Side-chain swaps in a nanobody against isopentenyl-diphosphate isomerase

The target is isopentenyl-diphosphate Delta-isomerase from Gammaproteobacteria.

Target sequence: MVYEEVILVDDQDKAIGVAEKQAAHEKALLHRAFSVFIFYRTDTSIELLLQQRAKNKYHAGGLWTNTCCGHPRPQETILAAAERRLREEMGLSISLREIGTFQYTAHFDNGLTENEIDHVCIGFATSKEVTINPIEAENYRWIDLQTLAQELEQSSHSFTPWFPLALQVVLQHVHG

Starting nanobody, numbered sequentially along the chain: EVQLVESGGGLVQAGGSLRLSCVASGITLKNRLLAWYRQPPGNERDWVATIWREATGYADSVKGRFTVSRDNAKNTLYLQMNSLEPEDTATYYCWDFPRQIWGQGTLVTVSS

In silico complex, binder last:
């Protein structure tokens, strides 16, 4: 089955149904999602783990983004879904904490619109060892926040459209 | 050098609307990460809305009521605020992430 469903939600994040993923994007239907940010902190630095999405991904293939993201399955809690995908995509088992939500809308040149309530989760790694799943991601890197700011300015088209929006939620919560 | 100047604040009754503007100089807005924040009296600054390229994001407290947009020809970021509530009372700031520069702010007061 090439069919994937997303959970449709109302403005208060109540589940109101499901839709096929393609149809949700064609009709700009509001649906539930999550974004995970994994940090590595030393005495002198804080670094964020980025994923480069696999080139054959339906959305934003080959672009850099936060550690992982996805959509919960029906009846799956946000934390359970986020921890599952972190293991599946990045080989990491790290306890996560949900720190906030935001509504995300992106308009693409092809006329599609993404409309999500995105749940933002953070975690802290104890080492920089990562084992990516090559079906999901083609690369990873650890980046300090100052360098990240420069790349978002200078190479904006290399990043997914949701990443800087989700980053705003993280920045107001995490002090470097 | 980046400068951000907010305007459009004022006193409005609950249920009303205002449009805030942030005029930027020293940068081109088109692909730049800019955000609206607000600081309620006696509280810390809270994120409100962001626009980056063609994507927009909103804090839960304002979604469905506020709309962020930009006019690249005028190098101006906008915040359209509808269905205003007394809890929206705050000084509103625009913020440039790459330079970490704030504007001076514009006060919005929503009366019941």

Every structure and every effect on binding described here is a computational prediction, not a measurement.

The first trial applies A35Y/T50S/Y58L to the starting design, which serves as the parent until a variant outranks it. The variant ranks lower. In the parent, binder Ala35 and Thr50 both lie against target Gln168, Thr50 also meets target Leu165, and the backbone of binder Tyr58 hydrogen-bonds to that of target Gln103. The variant has no reliable modelled position on the target. Tyrosine may be too large for the space at 35, but the three swaps cannot be judged separately.

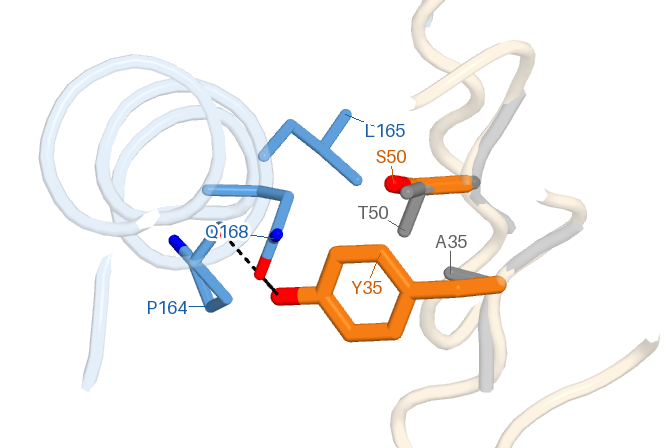
A35Y and T50S near target Pro164, Leu165 and Gln168, with old side chains in gray, new ones in orange and target residues in blue. Only one of the repeated predictions is pictured each time, with dashes for its possible hydrogen bonds; the text counts only contacts that most of the models share.

F97L, in CDR3, is predicted to be very harmful. The parent's Phe97 rests on a nonpolar helical patch made of target Ala149, Leu152, Leu167 and Leu171. With leucine, no dependable complex emerges. The smaller side chain plausibly covers too little of the patch to anchor this version of the binder.

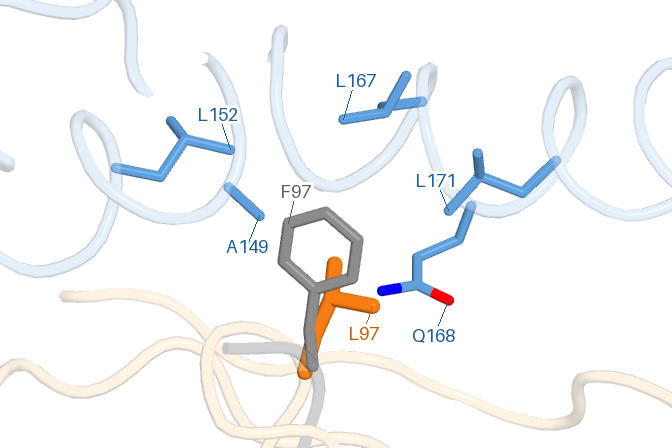
F97L beside target Ala149, Leu152, Leu167 and Leu171.

With A55M/Y58D, computed binding goes down. In CDR2, Ala55 fits against target Ala106 and Pro161, whereas methionine keeps only the proline. Binder residues 56 and 58 normally pair with the backbone of a target strand at Thr105 and Gln103, and both links disappear, leaving Asp58 just grazing target Phe102. New packing on target Gln168 and Gln172 apparently cannot make up for the loosened strand.

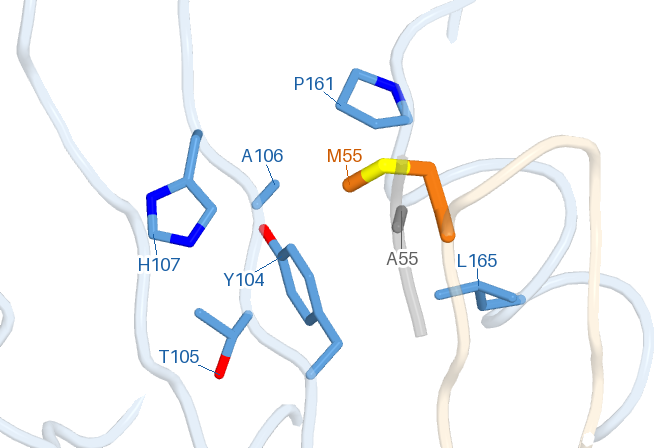
A55M near target Thr105, Ala106 and Pro161.

A55M alone is predicted to bind much more weakly. The snug contact of binder Ala55 with target Ala106 and Pro161 gives way to an uncertain placement of the whole nanobody, which suggests little room for a long side chain. Why methionine costs less alongside Asp58 is unclear.

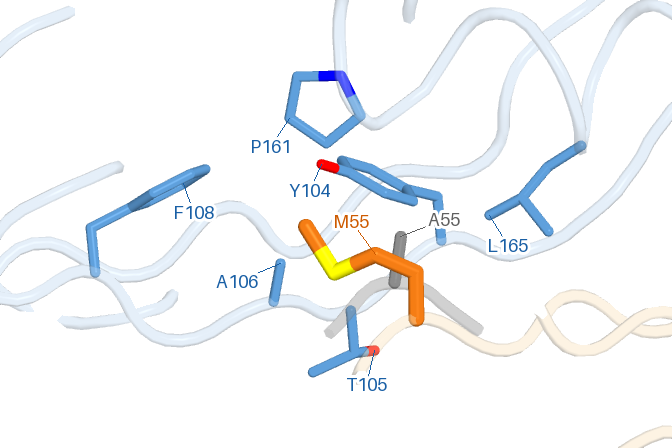
A55M among target Tyr104, Ala106, Pro161 and Leu165.

G57A/P98F ranks far lower than the parent. Binder Gly57 skims target Phe102, Gln103 and Leu165 from between the two strand-pairing residues, while Pro98 in CDR3 leans on target Glu153. The variant yields no trustworthy arrangement to inspect. Glycine permits unusual backbone angles and proline restricts them, so either replacement could distort its loop.

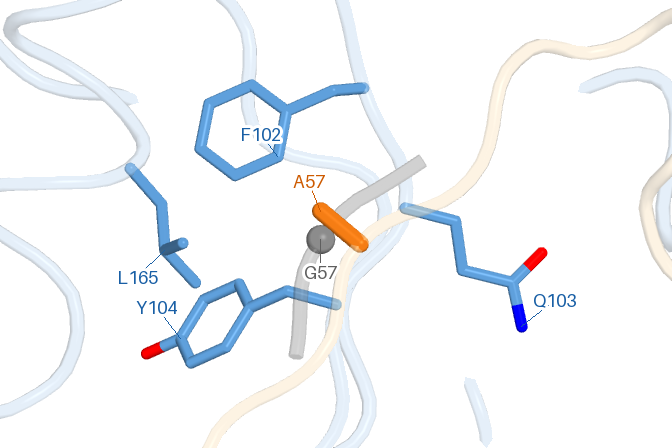
G57A next to target Phe102, Gln103 and Leu165.

R53K keeps a positive charge in CDR2 and is predicted to bind worse. Arg53 hydrogen-bonds to the backbone of target Ser156 and both bonds to and packs against target His157. Lysine retains only the Ser156 link. Arginine's broad, flat guanidinium group can engage several neighbours at once, which lysine's compact tip probably cannot do here.

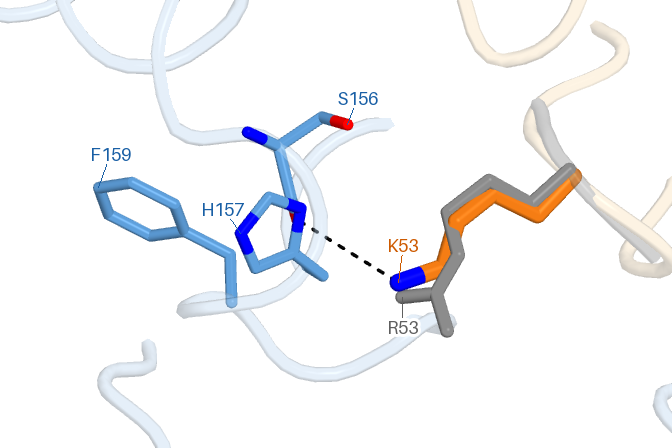
R53K with target Ser156, His157 and Phe159.

Computed binding falls steeply with R53G/A55P/Y58R. Glycine removes the binder side chain that reached target Ser156 and His157, proline constrains the loop beside target Ala106 and Pro161, and arginine adds a charge near target Gln103. The complex can no longer be modelled with confidence, so the damage cannot be traced to any one swap.

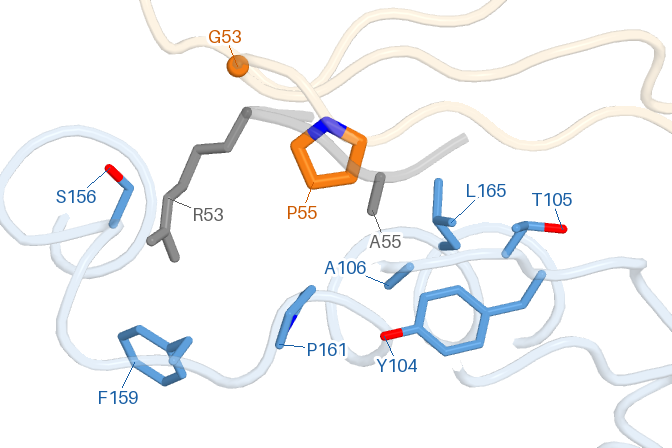
A55P and R53G near target Ala106, Ser156, Phe159 and Pro161.

The next trial, Y58V/R99P, is predicted to be harmful. Binder Val58 preserves the backbone bond to target Gln103, and neither arginine nor proline at binder position 99 holds a steady contact. Elsewhere, framework Trp47 loses a backbone hydrogen bond to target Gln172, while binder Tyr37 and Pro98 gain some packing. These modest shifts do not clearly explain the result.

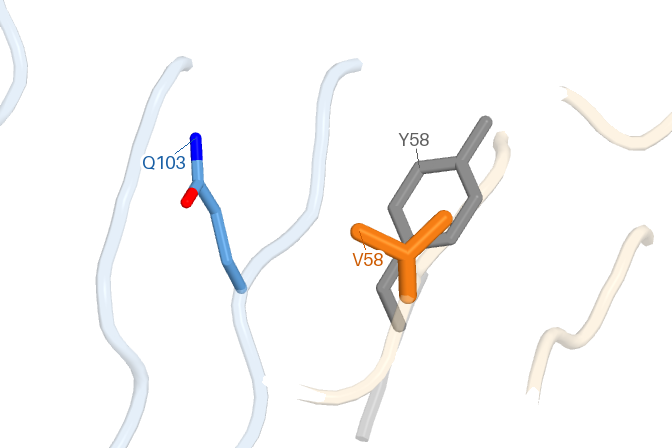
Y58V beside target Gln103.

W52F/E54D/F97L ranks higher and becomes the parent. Binder Phe52 keeps the tryptophan's contacts with target Ser156, Pro161 and Pro164 but lets go of Phe159. Asp54, like the glutamate before it, only brushes target residues 105 to 107, and Leu97 packs on just Ala149 of the nonpolar patch. Binder Arg99 now reaches target Glu153, while Arg53 loses its hydrogen bond to target His157. Since F97L alone was very harmful in the predictions, its effect depends on the accompanying swaps, which may let the nanobody settle differently.

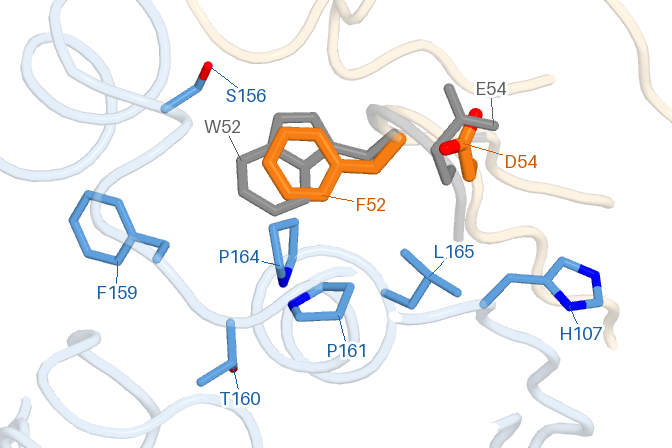
W52F and E54D near target His107, Ser156, Phe159, Pro161 and Pro164.

N31Y/R32K, in CDR1, is predicted to bind more weakly than this new parent. Binder Asn31 had no stable partner, and tyrosine makes only glancing contact with target Ser156. Lys32 preserves arginine's salt bridge to target Glu153 and packs against it too. However, binder Arg99 stops packing on that glutamate and Leu97 leaves target Ala149, so the cost may lie in disturbing CDR3.

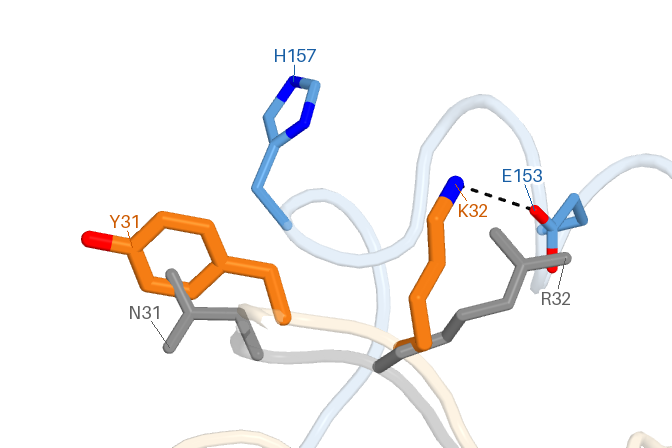
R32K and N31Y with target Glu153 and His157.

Y58G/L97V also ranks lower. Even glycine at binder position 58 maintains the bond to target Gln103, since that bond needs only backbone atoms. Val97 trades leucine's contact with target Ala149 for one with Gln168. A shorter reach toward the nonpolar patch could be responsible, as could the greater flexibility of glycine in the paired strand.

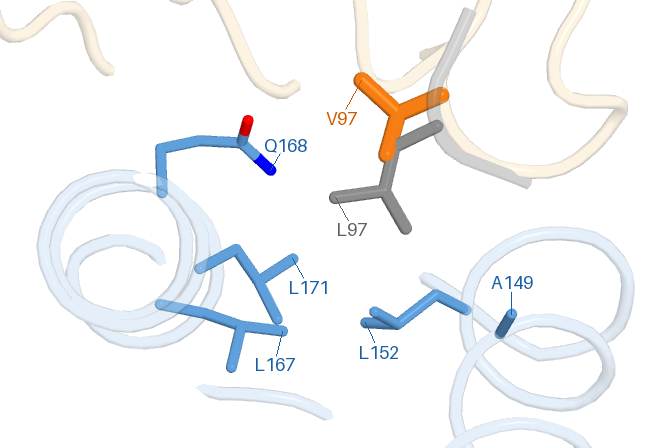
L97V facing target Ala149, Leu152, Leu167, Gln168 and Leu171.

F52W restores the original tryptophan, and computed binding drops sharply. Where binder Phe52 sat against target Ser156, Pro161 and Pro164, the larger ring leaves the complex without a well-defined structure. This isolates Phe52 as important to the current parent. Tryptophan was workable in the starting design, but both variants pairing it with Leu97 fare very badly, suggesting that these two binder positions must suit each other.

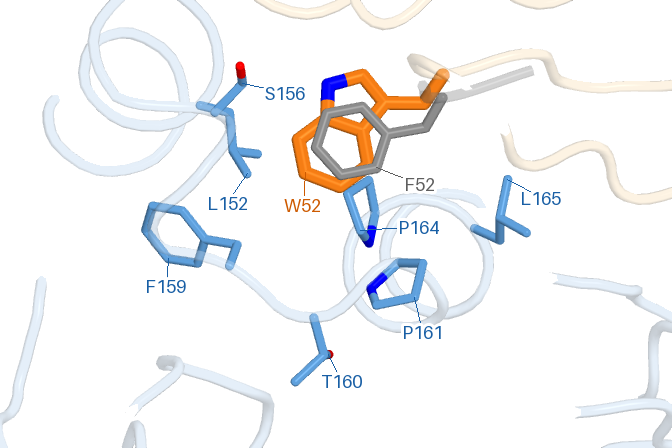
F52W among target Ser156, Phe159, Pro161 and Pro164.

D54N is predicted to be harmless, ranking about level with the parent, and is not carried forward. Binder Asp54 hardly touches the target, whereas asparagine, whose amide can donate a hydrogen bond, bonds to the backbone of target His107. Binder Ala55 also gains contact with target Tyr104. An extra bond at an exposed edge may do little more than replace one to water.

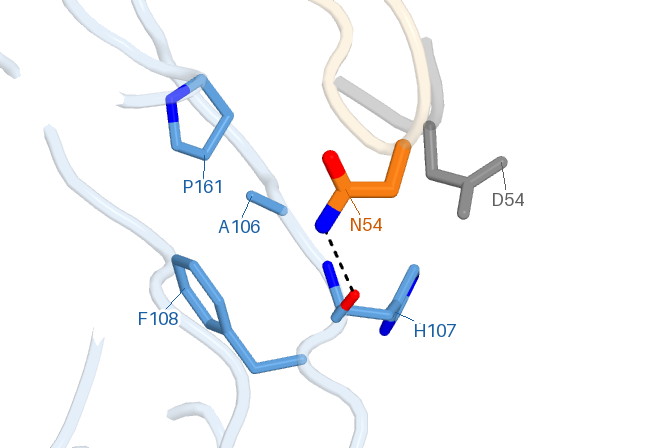
D54N near target Ala106, His107 and Phe108.

L33P/T56A is predicted to bind more tightly, and both swaps pass into the parent. Binder Pro33 packs on target Pro164 as leucine did, and Ala56 keeps the backbone pairing with target Thr105. The gains appear elsewhere: binder Asn31 hydrogen-bonds to target Ser156 and His157, and binder Trp95 packs on target Gln168, although Leu97 slips off target Ala149. Proline may steady CDR1 in a useful shape, but neither swap is tested alone.

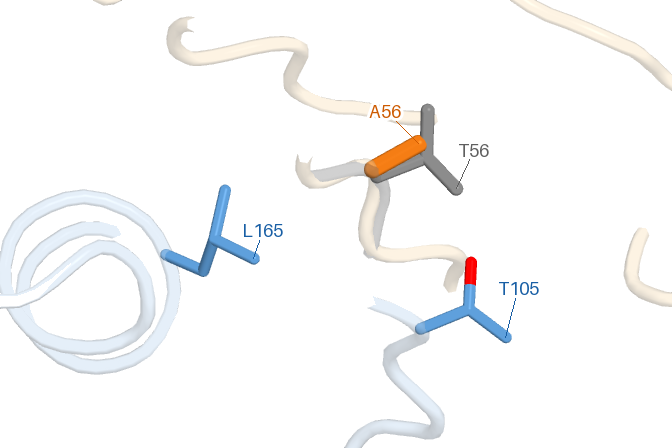
T56A with target Thr105 and Leu165.

R99H is predicted to bind much worse. In the present parent, binder Arg99 packs against target Glu153 and forms a salt bridge with it. Histidine, shorter and mostly uncharged at neutral pH, scarcely reaches the glutamate. Losing the ion pair is the likely cause, and a new backbone bond from framework Arg45 to target Gln172 does not compensate. A position that began without a steady contact has become important.

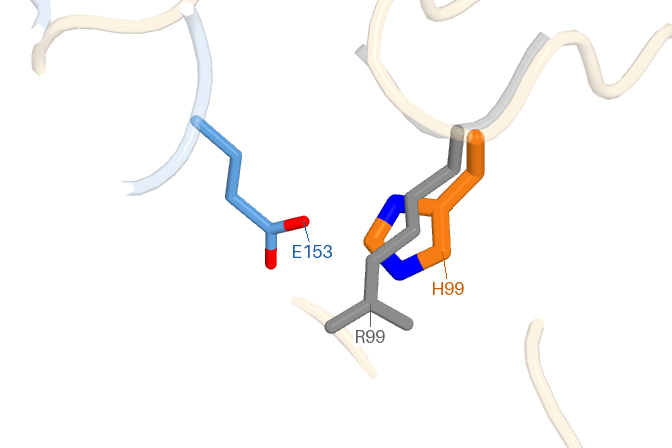
R99H opposite target Glu153.

With T50A, computed binding goes up, and the variant takes over as parent. Binder Thr50 touched target Leu165 and Gln168, while alanine touches only Gln168. Around it, binder Trp95 switches from packing on Gln168 to hydrogen-bonding with it, and Tyr37 gains packing on target Gln172, though Asn31 gives up its bond to target Ser156. Trimming the branched side chain may let the nanobody sit more comfortably against this helix.

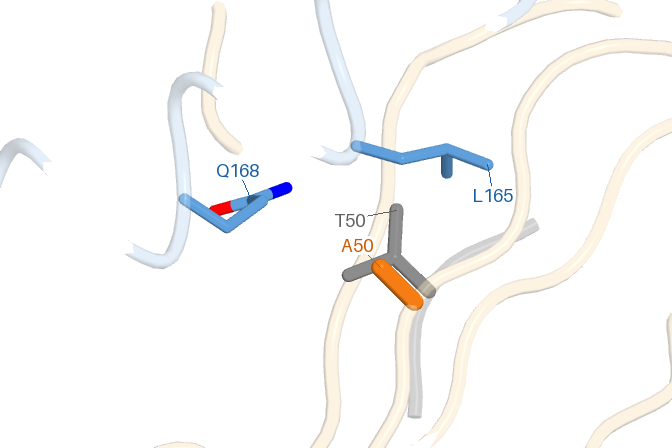
T50A against target Leu165 and Gln168.

Y58E/L97V ranks far lower. Binder Glu58 retains the backbone bond to target Gln103, but Leu97, which by now packs on target Leu167 and Gln168, becomes a valine with only faint contacts. Binder Asp96 ends up near target Glu153, bringing like charges together. Binder Arg32, Lys63 and Gln100 also lose contacts, with target Glu153, Gln103 and Gln146 respectively. The pattern suggests a shift across the interface that either swap might start.

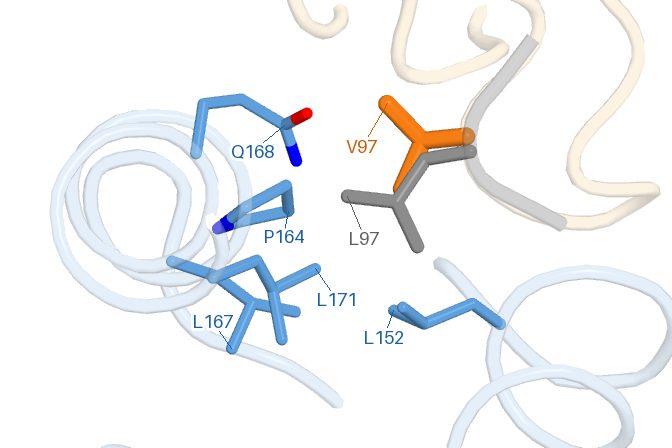
L97V near target Leu152, Leu167 and Gln168.

P33Y/L97M is predicted to be strongly harmful. Binder Tyr33 spreads from target Pro164 onto Leu165, and Met97 packs on target Leu152 in place of Leu167 and Gln168. New contacts form with target Gln103, His107 and Gln172, but binder Arg32 loses both its salt bridge and its packing with target Glu153. The bulky ring next door may displace Arg32, although methionine could contribute as well.

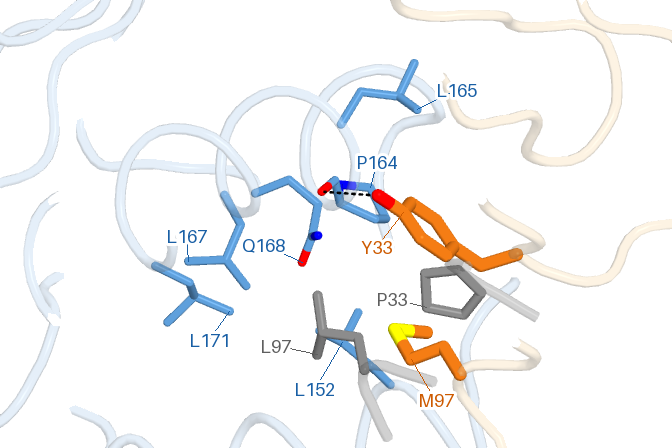
L97M and P33Y among target Leu152, Pro164, Leu165, Leu167 and Gln168.

The best design overall carries L33P/T50A/W52F/E54D/T56A/F97L. It ranks far higher than the starting design, and its interface is predicted with confidence.

Its sequence is: EVQLVESGGGLVQAGGSLRLSCVASGITLKNRPLAWYRQPPGNERDWVAAIFRDAAGYADSVKGRFTVSRDNAKNTLYLQMNSLEPEDTATYYCWDLPRQIWGQGTLVTVSS

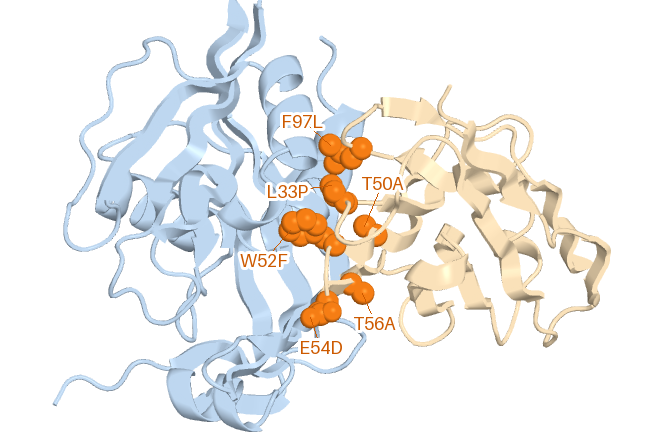
The final complex, with the target in pale blue, the binder in pale orange and the side chains that differ from the start as orange spheres.

For this target, the predictions favor compact side chains against the helix bearing Pro164 and Gln168. Binder Pro33, Ala35 and Ala50 fill that role, surrounded by Tyr37 and Trp95, which hydrogen-bond to target Gln168, and Trp47, which covers target Phe102, Gln168 and Val169. Phenylalanine at binder position 52, against target Ser156, Pro161 and Pro164, is favored together with leucine at 97, against target Leu167 and Gln168. These two are best chosen as a pair.

The predictions also favor positive charge around target Glu153, supplied by binder Arg32 and Arg99, and arginine over lysine at 53, which in the best design bonds to the backbone of target Phe159. Along the target strand, CDR2 needs its backbone pairing from positions 56 and 58 to Thr105 and Gln103, with small residues at 55 to 57. Binder position 54 accepts either aspartate or asparagine.

The clearest things to avoid are methionine at binder position 55, histidine at 99, and tryptophan at 52 alongside Leu97. Tyrosine at 33 or 35, valine or methionine at 97, and replacements for Tyr58 appear only in lower-ranking combinations, so the case against each is less certain. Overall, the predictions reward a close fit that preserves the salt bridges and strand pairing, and added bulk or an extra contact is no guarantee of a higher rank.